Client: A phenylalanine near the target's C-terminus, the first of an adjacent pair, marks this site. The target is a bacterial family 2 glycosyltransferase, possibly just one domain, and the design is a 70-residue minibinder.

Target sequence: MEDLVSIVVPVYNVEKYLKKSIESILNQTYDNLEVLLVDDGSTDSSGEICDSFIKVDSRIRVFHKENGGLSDARNFGIEHMKGQYVSFIDGDDYISKDYVWKLYHSLKNNNSEVSICSFFIG

Starting binder: REIRVVIILDNDEEIVGSIPADVLEPLLRRGRPSASPDEVVLRAGDRVIRFPVPGNRAARREAAFLVRVR

Backbone model:
Amino acid sequence: MEDLVSIVVPVYNVEKYLKKSIESILNQTYDNLEVLLVDDGSTDSSGEICDSFIKVDSRIRVFHKENGGLSDARNFGIEHMKGQYVSFIDGDDYISKDYVWKLYHSLKNNNSEVSICSFFIG
Amino acid sequence: REIRVVIILDNDEEIVGSIPADVLEPLLRRGRPSASPDEVVLRAGDRVIRFPVPGNRAARREAAFLVRVR
Repeated sequence: MEDLVSIVVPVYNVEKYLKKSIESILNQTYDNLEVLLVDDGSTDSSGEICDSFIKVDSRIRVFHKENGGLSDARNFGIEHMKGQYVSFIDGDDYISKDYVWKLYHSLKNNNSEVSICSFFIG
Repeated sequence: REIRVVIILDNDEEIVGSIPADVLEPLLRRGRPSASPDEVVLRAGDRVIRFPVPGNRAARREAAFLVRVR
């Protein structure tokens, strides 16, 4: 278990995809996460779905804000994050089990500020 | 300024480089400015690696990244 990694998840009207997205983040092999679900003024059930995860996993933090767009939601997450590192996952995407582990260990092993890889949009 | 970056290839090979921050900004931005390129091109020795900028609908892949902030 290493440093705290913050995952910022901008959420706007993604009720059909959001549960799978959040579950893929919570199932990461890298355990030391905080997951900031930033509900950007959703008008569908996305906000309620976010709230439903608060009691499922203690690493979840949920924020509800007025709609301001993707950049605004990501910046909001950055302002509230506590981790040493950040990654962004959109509420309609999902990630493979070793996504965070690979990015983190490559970054640490190479003493880098940013680690980058490609993945398929889910 | 220059940012130290590690790039993880599909075969798990790692390439380390220093890249100007403004070249990386489209990958790292939260949203897409109207004048952004559709992809970022990174050079590492004789390799050229292309990453679609978030929101590029023509791309089959998006870049995944982790950024040290503290």

Consultant: That is Phe119, just beyond the target strand that pairs with the binder's first and sixth strands. Here, residues numbered up to 70 are the binder's, and higher ones are the target's. Every structure, gain, loss and tie is computed rather than measured.

Client: Trial 1 makes the loop edits A59E and R61E. Ala59 grazes Ile121, while Arg61 hydrogen-bonds to Ser118 and rests against Phe119 and Phe120.

Consultant: Predicted affinity is lower, so the starting design remains the template, our running best. Glu59 has no lasting contact, and Glu61 keeps only Phe120. The lost contacts may matter, but neither edit is isolated.

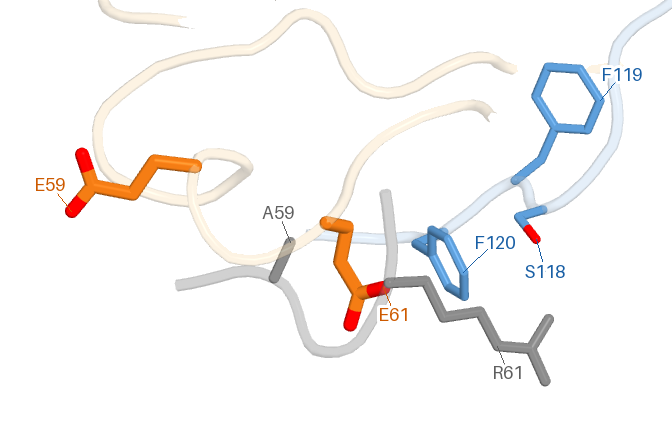
R61E and A59E near Ser118, Phe119 and Phe120, with old side chains gray, new ones orange and target residues blue. Here and below, any dashes link polar atoms that lie close in one sampled model; the text follows the consensus of the predictions, so the two can differ.

Client: Trial 2 pairs V5L with A63E. First-strand Val5 sits against Val114 and Ile116, and loop residue Ala63 skims Ile116 through Phe119.

Consultant: The pair is expected to hurt and is dropped. Leu5 retains only Val114, Glu63 brushes Cys117 and Ser118, and binder Phe51 also loses Ile116. Poorer cover of that hydrophobic side chain is a plausible cause.

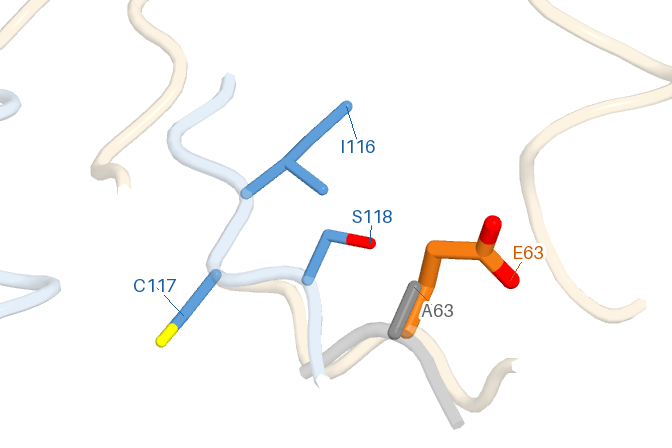
A63E beside target Ile116, Cys117 and Ser118.

Client: What about trial 3, V16T and A64L? Second-strand Val16 touches Asn110. Sixth-strand Ala64 meets Tyr99 and Phe119 and pairs with the Cys117 backbone.

Consultant: Predicted affinity is about the same, and the template stays. Both replacements keep those contacts, and Leu64 adds Ile89, apparently without net benefit.

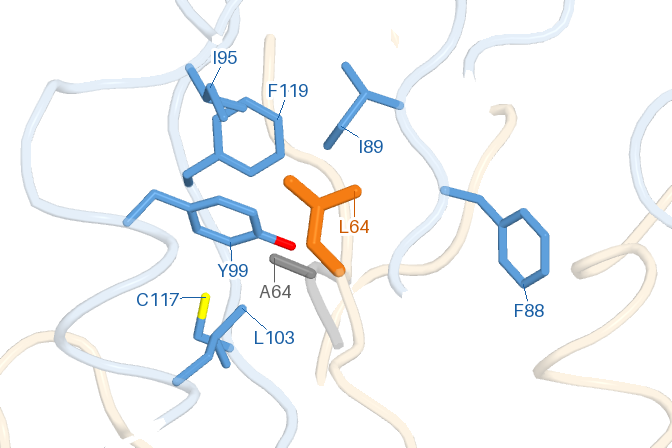
A64L among target residues including Ile89, Tyr99, Cys117 and Phe119.

Client: Trial 4 tries R30Q and R61Q. Loop residue Arg30 hydrogen-bonds to Ser71 and Asn75 and lies against Arg74, Ile78 and Phe88. Arg61 engages Ser118 and the phenylalanine pair.

Consultant: This variant is predicted to bind worse and is set aside. Gln30 only brushes Ser71 and Arg74, and Gln61 only Arg74, Asp90 and Phe120. Both sets of contacts seem to fade without compensation.

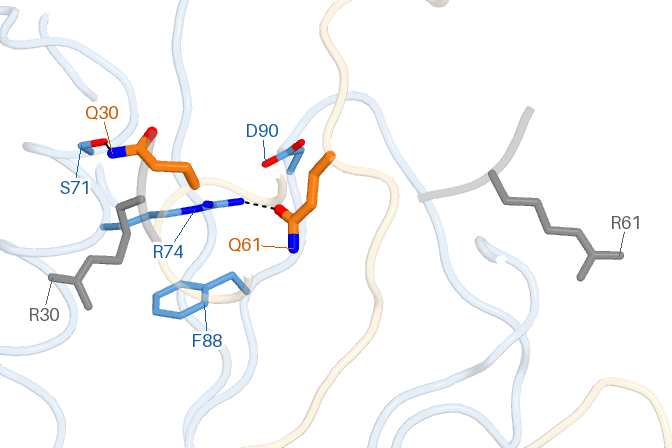
R30Q and R61Q near target Ser71, Arg74, Phe88 and Asp90, with the old binder overlaid on the new pose.

Client: Trial 5 combines R61W, replacing that same arginine, with E62A. Loop residue Glu62 pairs with the Phe119 backbone, touches Ile121 and lies near Asp90 and Asp93.

Consultant: The modelled interface improves greatly, making this the template. Trp61 rests on Phe120, and Ala62 grazes Cys117 and Ser118. Elsewhere, Ile7 gains Ile116, Leu28 gains Phe88, and the Ile8 backbone bonds to Ser118. Removing a negative charge beside two aspartates probably relieves repulsion, though the tryptophan's share is unknown.

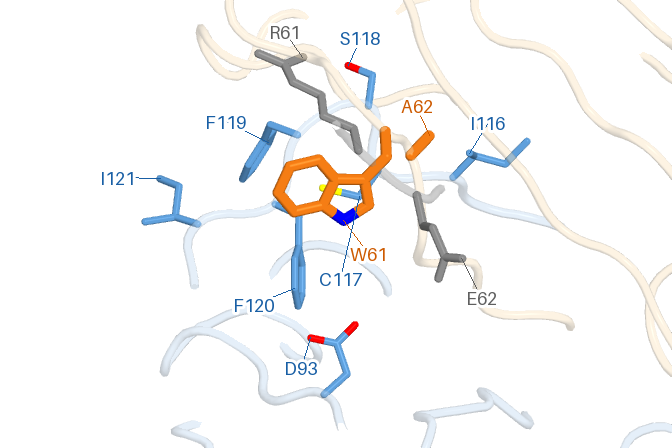
E62A and R61W with target Asp93 and Ile116 through Ile121.

Client: Trial 6 brings A59E and A64L together. Ala59 now skims Ser118, while Ala64 touches Tyr99 and pairs with Cys117.

Consultant: They are predicted to destabilize the complex severely and are not kept. Glu59 meets Phe120, and Leu64 adds Ile95 and Phe119, but Ile8 loses a hydrogen bond to Ser118 and Val5 loses Val114. A59E has appeared in two setbacks, which makes it suspect, although leucine may also fit this template less well.

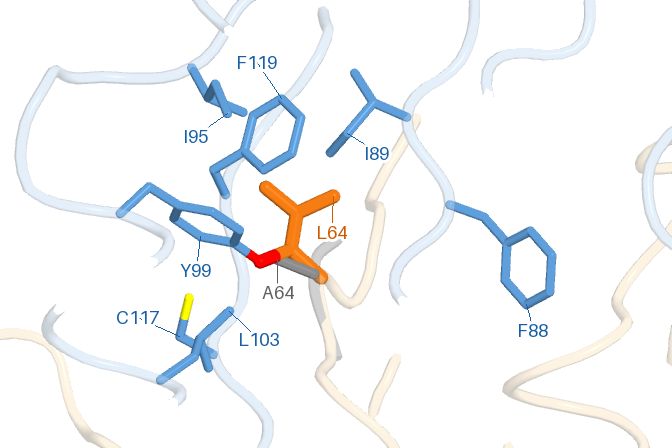
A64L with target residues including Ile95, Tyr99, Cys117 and Phe119.

Client: Trial 7 is I8L with I19V. First-strand Ile8 contacts Leu103, Ser106 and Phe119, and its backbone pairs with Ile116 and Ser118. Second-strand Ile19 grazes Val114.

Consultant: Predicted affinity is far lower, so the template stands. Leu8 lies against Lys102 instead and keeps only the Ile116 pairing, while Val19 has no steady partner. Isoleucine branches close to the backbone, which suits strands and may hold this one in place, though I19V could contribute to the loss.

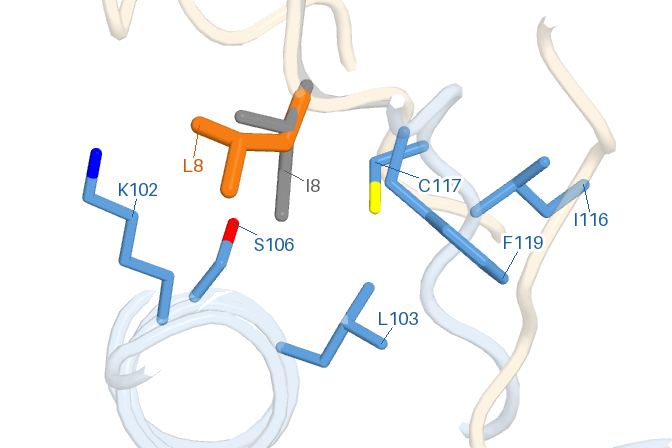
I8L near target Lys102, Leu103, Ser106, Ile116 and Phe119.

Client: And trial 8, A35I and R68K? Third-strand Ala35 touches Ser118. Sixth-strand Arg68 lies against Tyr85 and joins Glu113 through backbone pairing and a salt bridge.

Consultant: The modelled interface holds level, and neither edit is retained. Ile35 still meets Ser118, and Lys68 keeps everything but the salt bridge, suggesting that this bridge is dispensable.

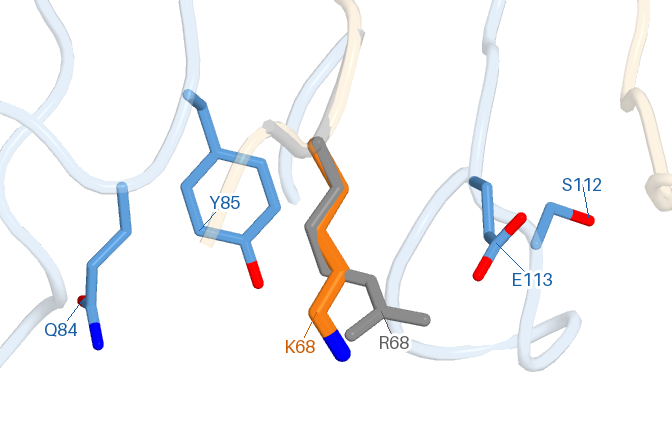
R68K beside target Gln84, Tyr85, Ser112 and Glu113.

Client: Trial 9 introduces R30D and W61E. In this template Arg30 only brushes Ser71 and Arg74, and Trp61 leans on Phe120.

Consultant: The variant is predicted to bind better and becomes the template. Asp30 makes the same faint contacts and Glu61 has no steady ones, so contacts don't explain the gain. Aspartate may suit the positive Arg74, and Arg30 has less to lose than in trial 4.

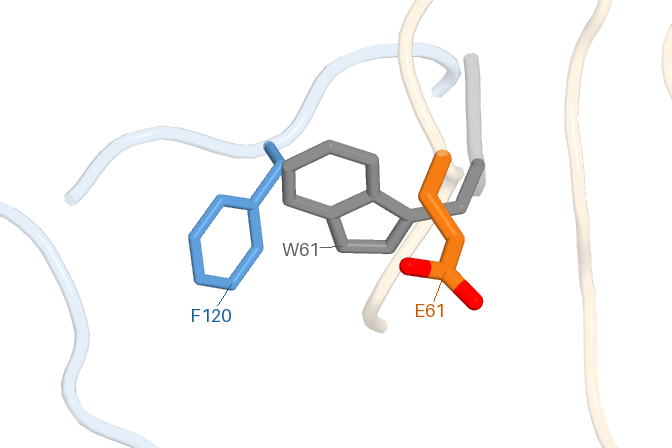
W61E and target Phe120.

Client: Trial 10 makes R60V and A64G. Loop residue Arg60 rests on Phe119, and Ala64 still meets Tyr99 and Cys117.

Consultant: These edits are expected to help, and both carry forward. Val60 covers Phe119 and Phe120. Gly64 gives up Tyr99 but stays paired with Cys117, while the neighbouring Phe65 backbone gains a hydrogen bond to Tyr99. That bond or the added nonpolar contact could be responsible.

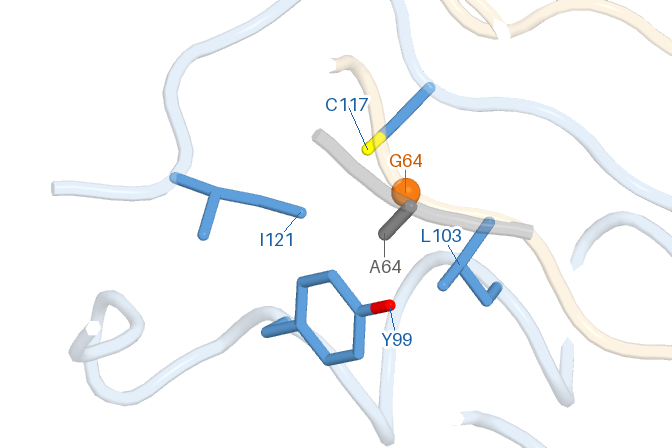
A64G amid target Tyr99, Leu103, Cys117 and Ile121.

Client: Trial 11 tests V6Q and R70D. First-strand Val6 sits among Ser106, Asn110, Ser112 and Ser115, pairing with Val114 and Ile116. Terminal Arg70 bonds to the backbones of Met81, Gly83 and Gln84.

Consultant: The modelled interface deteriorates sharply, and both are discarded. Gln6 keeps its contacts and adds a hydrogen bond to Ser112. Asp70 loses the arginine's bonds and sits near the likewise negative Glu113. That makes R70D the likelier cause, though enclosing a polar glutamine may also be costly.

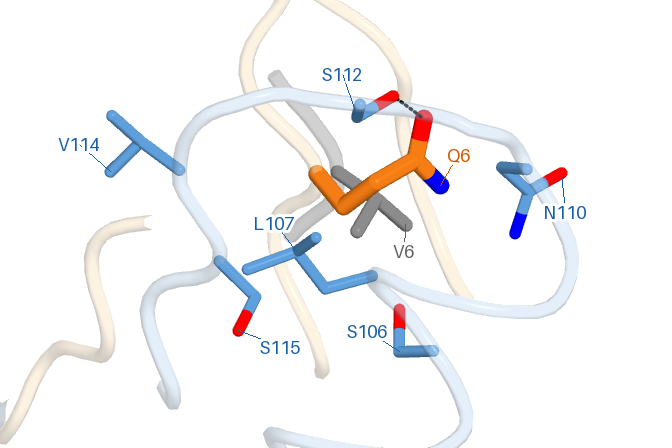
V6Q among target Ser106, Leu107, Asn110, Ser112, Val114 and Ser115.

Client: Trial 12 has R32K and L66N. Third-strand Arg32 forms a salt bridge with Asp90. Sixth-strand Leu66 pairs with Ser115 and contacts Tyr85, Val86, Ser87, Leu103, Tyr104 and Leu107.

Consultant: This design is predicted to bind far worse, leaving the template unchanged. Its placement is too uncertain to assign contacts. Polar asparagine probably suits that largely hydrophobic pocket badly, but R32K cannot be cleared.

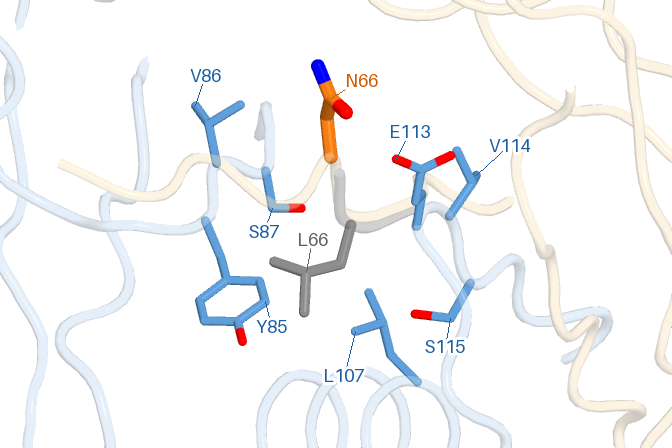
L66N, overlaid on the earlier design's pose, near target Tyr85, Val86, Leu107 and Ser115.

Client: How does trial 13 fare, with A35R and L42I? Ala35 touches Ser118, and fourth-strand Leu42 has no steady target contact.

Consultant: Predicted affinity is essentially unchanged, so neither is adopted. Arg35 keeps Ser118, and Ile42 reaches Ile116 as Pro33 loses it, perhaps an even trade. Position 35 seems to tolerate quite different side chains.

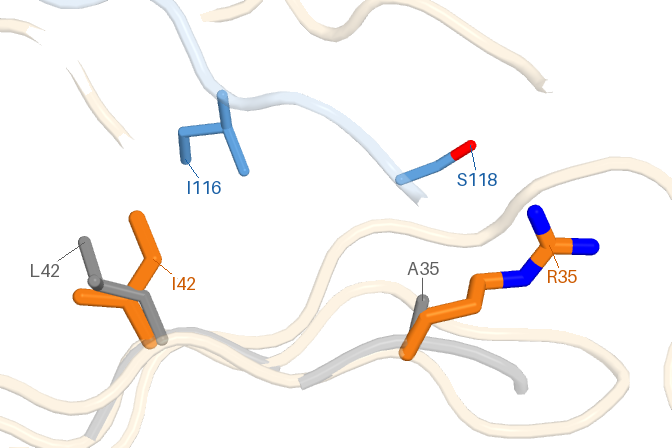
A35R and L42I with target Ile116 and Ser118.

Client: Trial 14 uses E25A and V60P. Glu25, in the helix, has no lasting target partner, and Val60 touches Phe119 and Phe120.

Consultant: The expected effect is neutral, and the template remains. Ala25 also lacks a partner, and Pro60 keeps only Phe119. A new contact between Ile7 and Ile116 may offset the loss of Phe120 and of Asn56's bond to Ser118.

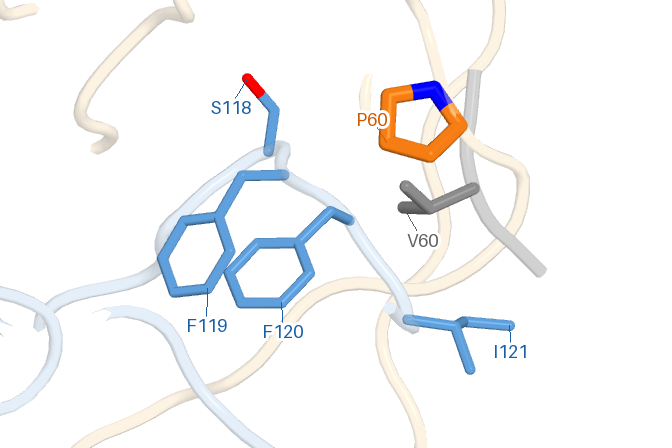
V60P beside target Ser118, Phe119, Phe120 and Ile121.

Client: Trial 15 applies P33V and V40A. Third-strand Pro33 lies on Ile116, and fourth-strand Val40 skims Ile116 and Ser118.

Consultant: It is predicted to bind about equally well and is not carried forward. Val33 preserves the Ile116 contact, while Ala40 loses only marginal ones, which probably contribute little.

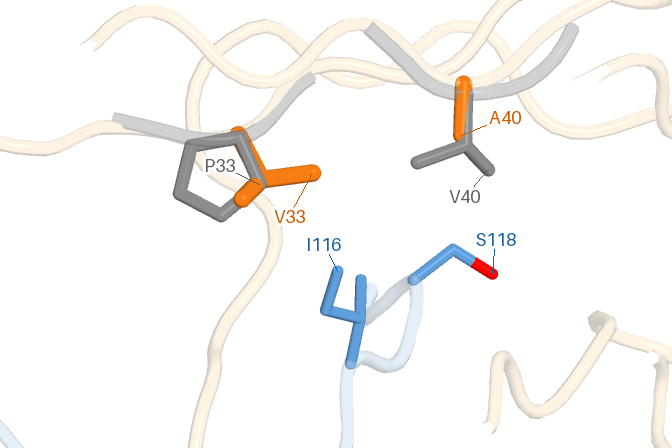
P33V and V40A near target Ile116 and Ser118.

Client: Trial 16 joins E14R and L24V. Second-strand Glu14 hydrogen-bonds to Ser106 and Asn110, and Leu24, in the helix, grazes Val114.

Consultant: The pair is predicted to destabilize the complex greatly and is rejected. No reliable bound arrangement emerges. Arginine might disrupt glutamate's hydrogen bonds and repel Lys102, or valine, a poor helix former, might disturb the binder's fold.

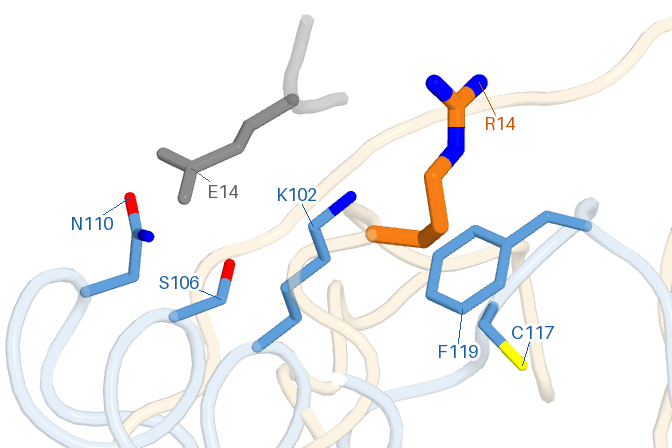
E14R, superimposed on the earlier design's pose, with target Lys102, Ser106 and Asn110.

Client: Which design is best overall?

Consultant: The one from trial 10, which is predicted to bind far better than the start and has a confidently modelled interface. Its net edits are R30D, R60V, R61E, E62A and A64G.

Final binder: REIRVVIILDNDEEIVGSIPADVLEPLLRDGRPSASPDEVVLRAGDRVIRFPVPGNRAAVEAAGFLVRVR

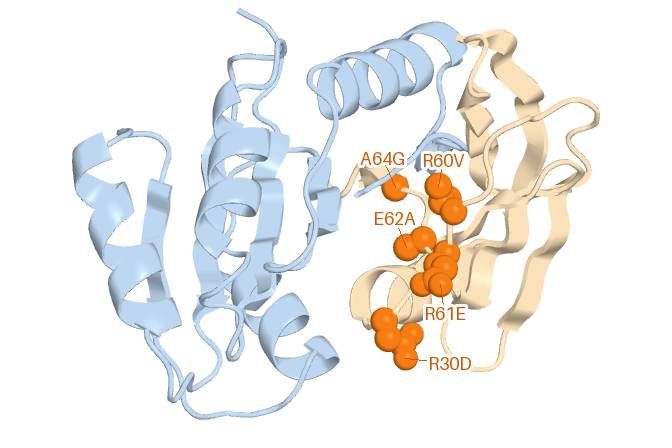
The final complex, with the target pale blue, the binder pale orange and side chains differing from the start as orange spheres.

Client: So what does this target want from a binder?

Consultant: The predictions favor two binder strands whose backbones pair along target Glu113 to Ser118. On them, they favor compact valines at 5 and 6, isoleucine at 8 against Leu103 and Phe119, and hydrophobic Leu66 in the pocket by Tyr85 and Leu107. Phe65, never edited, covers Phe88 and Ile116. Around this core, they favor Glu14 bonding to Ser106 and Asn110, and Arg70 bonding to the backbone at Met81 and Gly83. Near Phe119, the preferred combination is nonpolar at 60, small and uncharged at 62, and glycine at 64.

They disfavor acidic residues at 62 and 70, near the target's own acids, and possibly at 59. A polar residue at 66 or a positive one at 14 also looks risky. Because every trial changes two residues, each single-position preference remains an inference.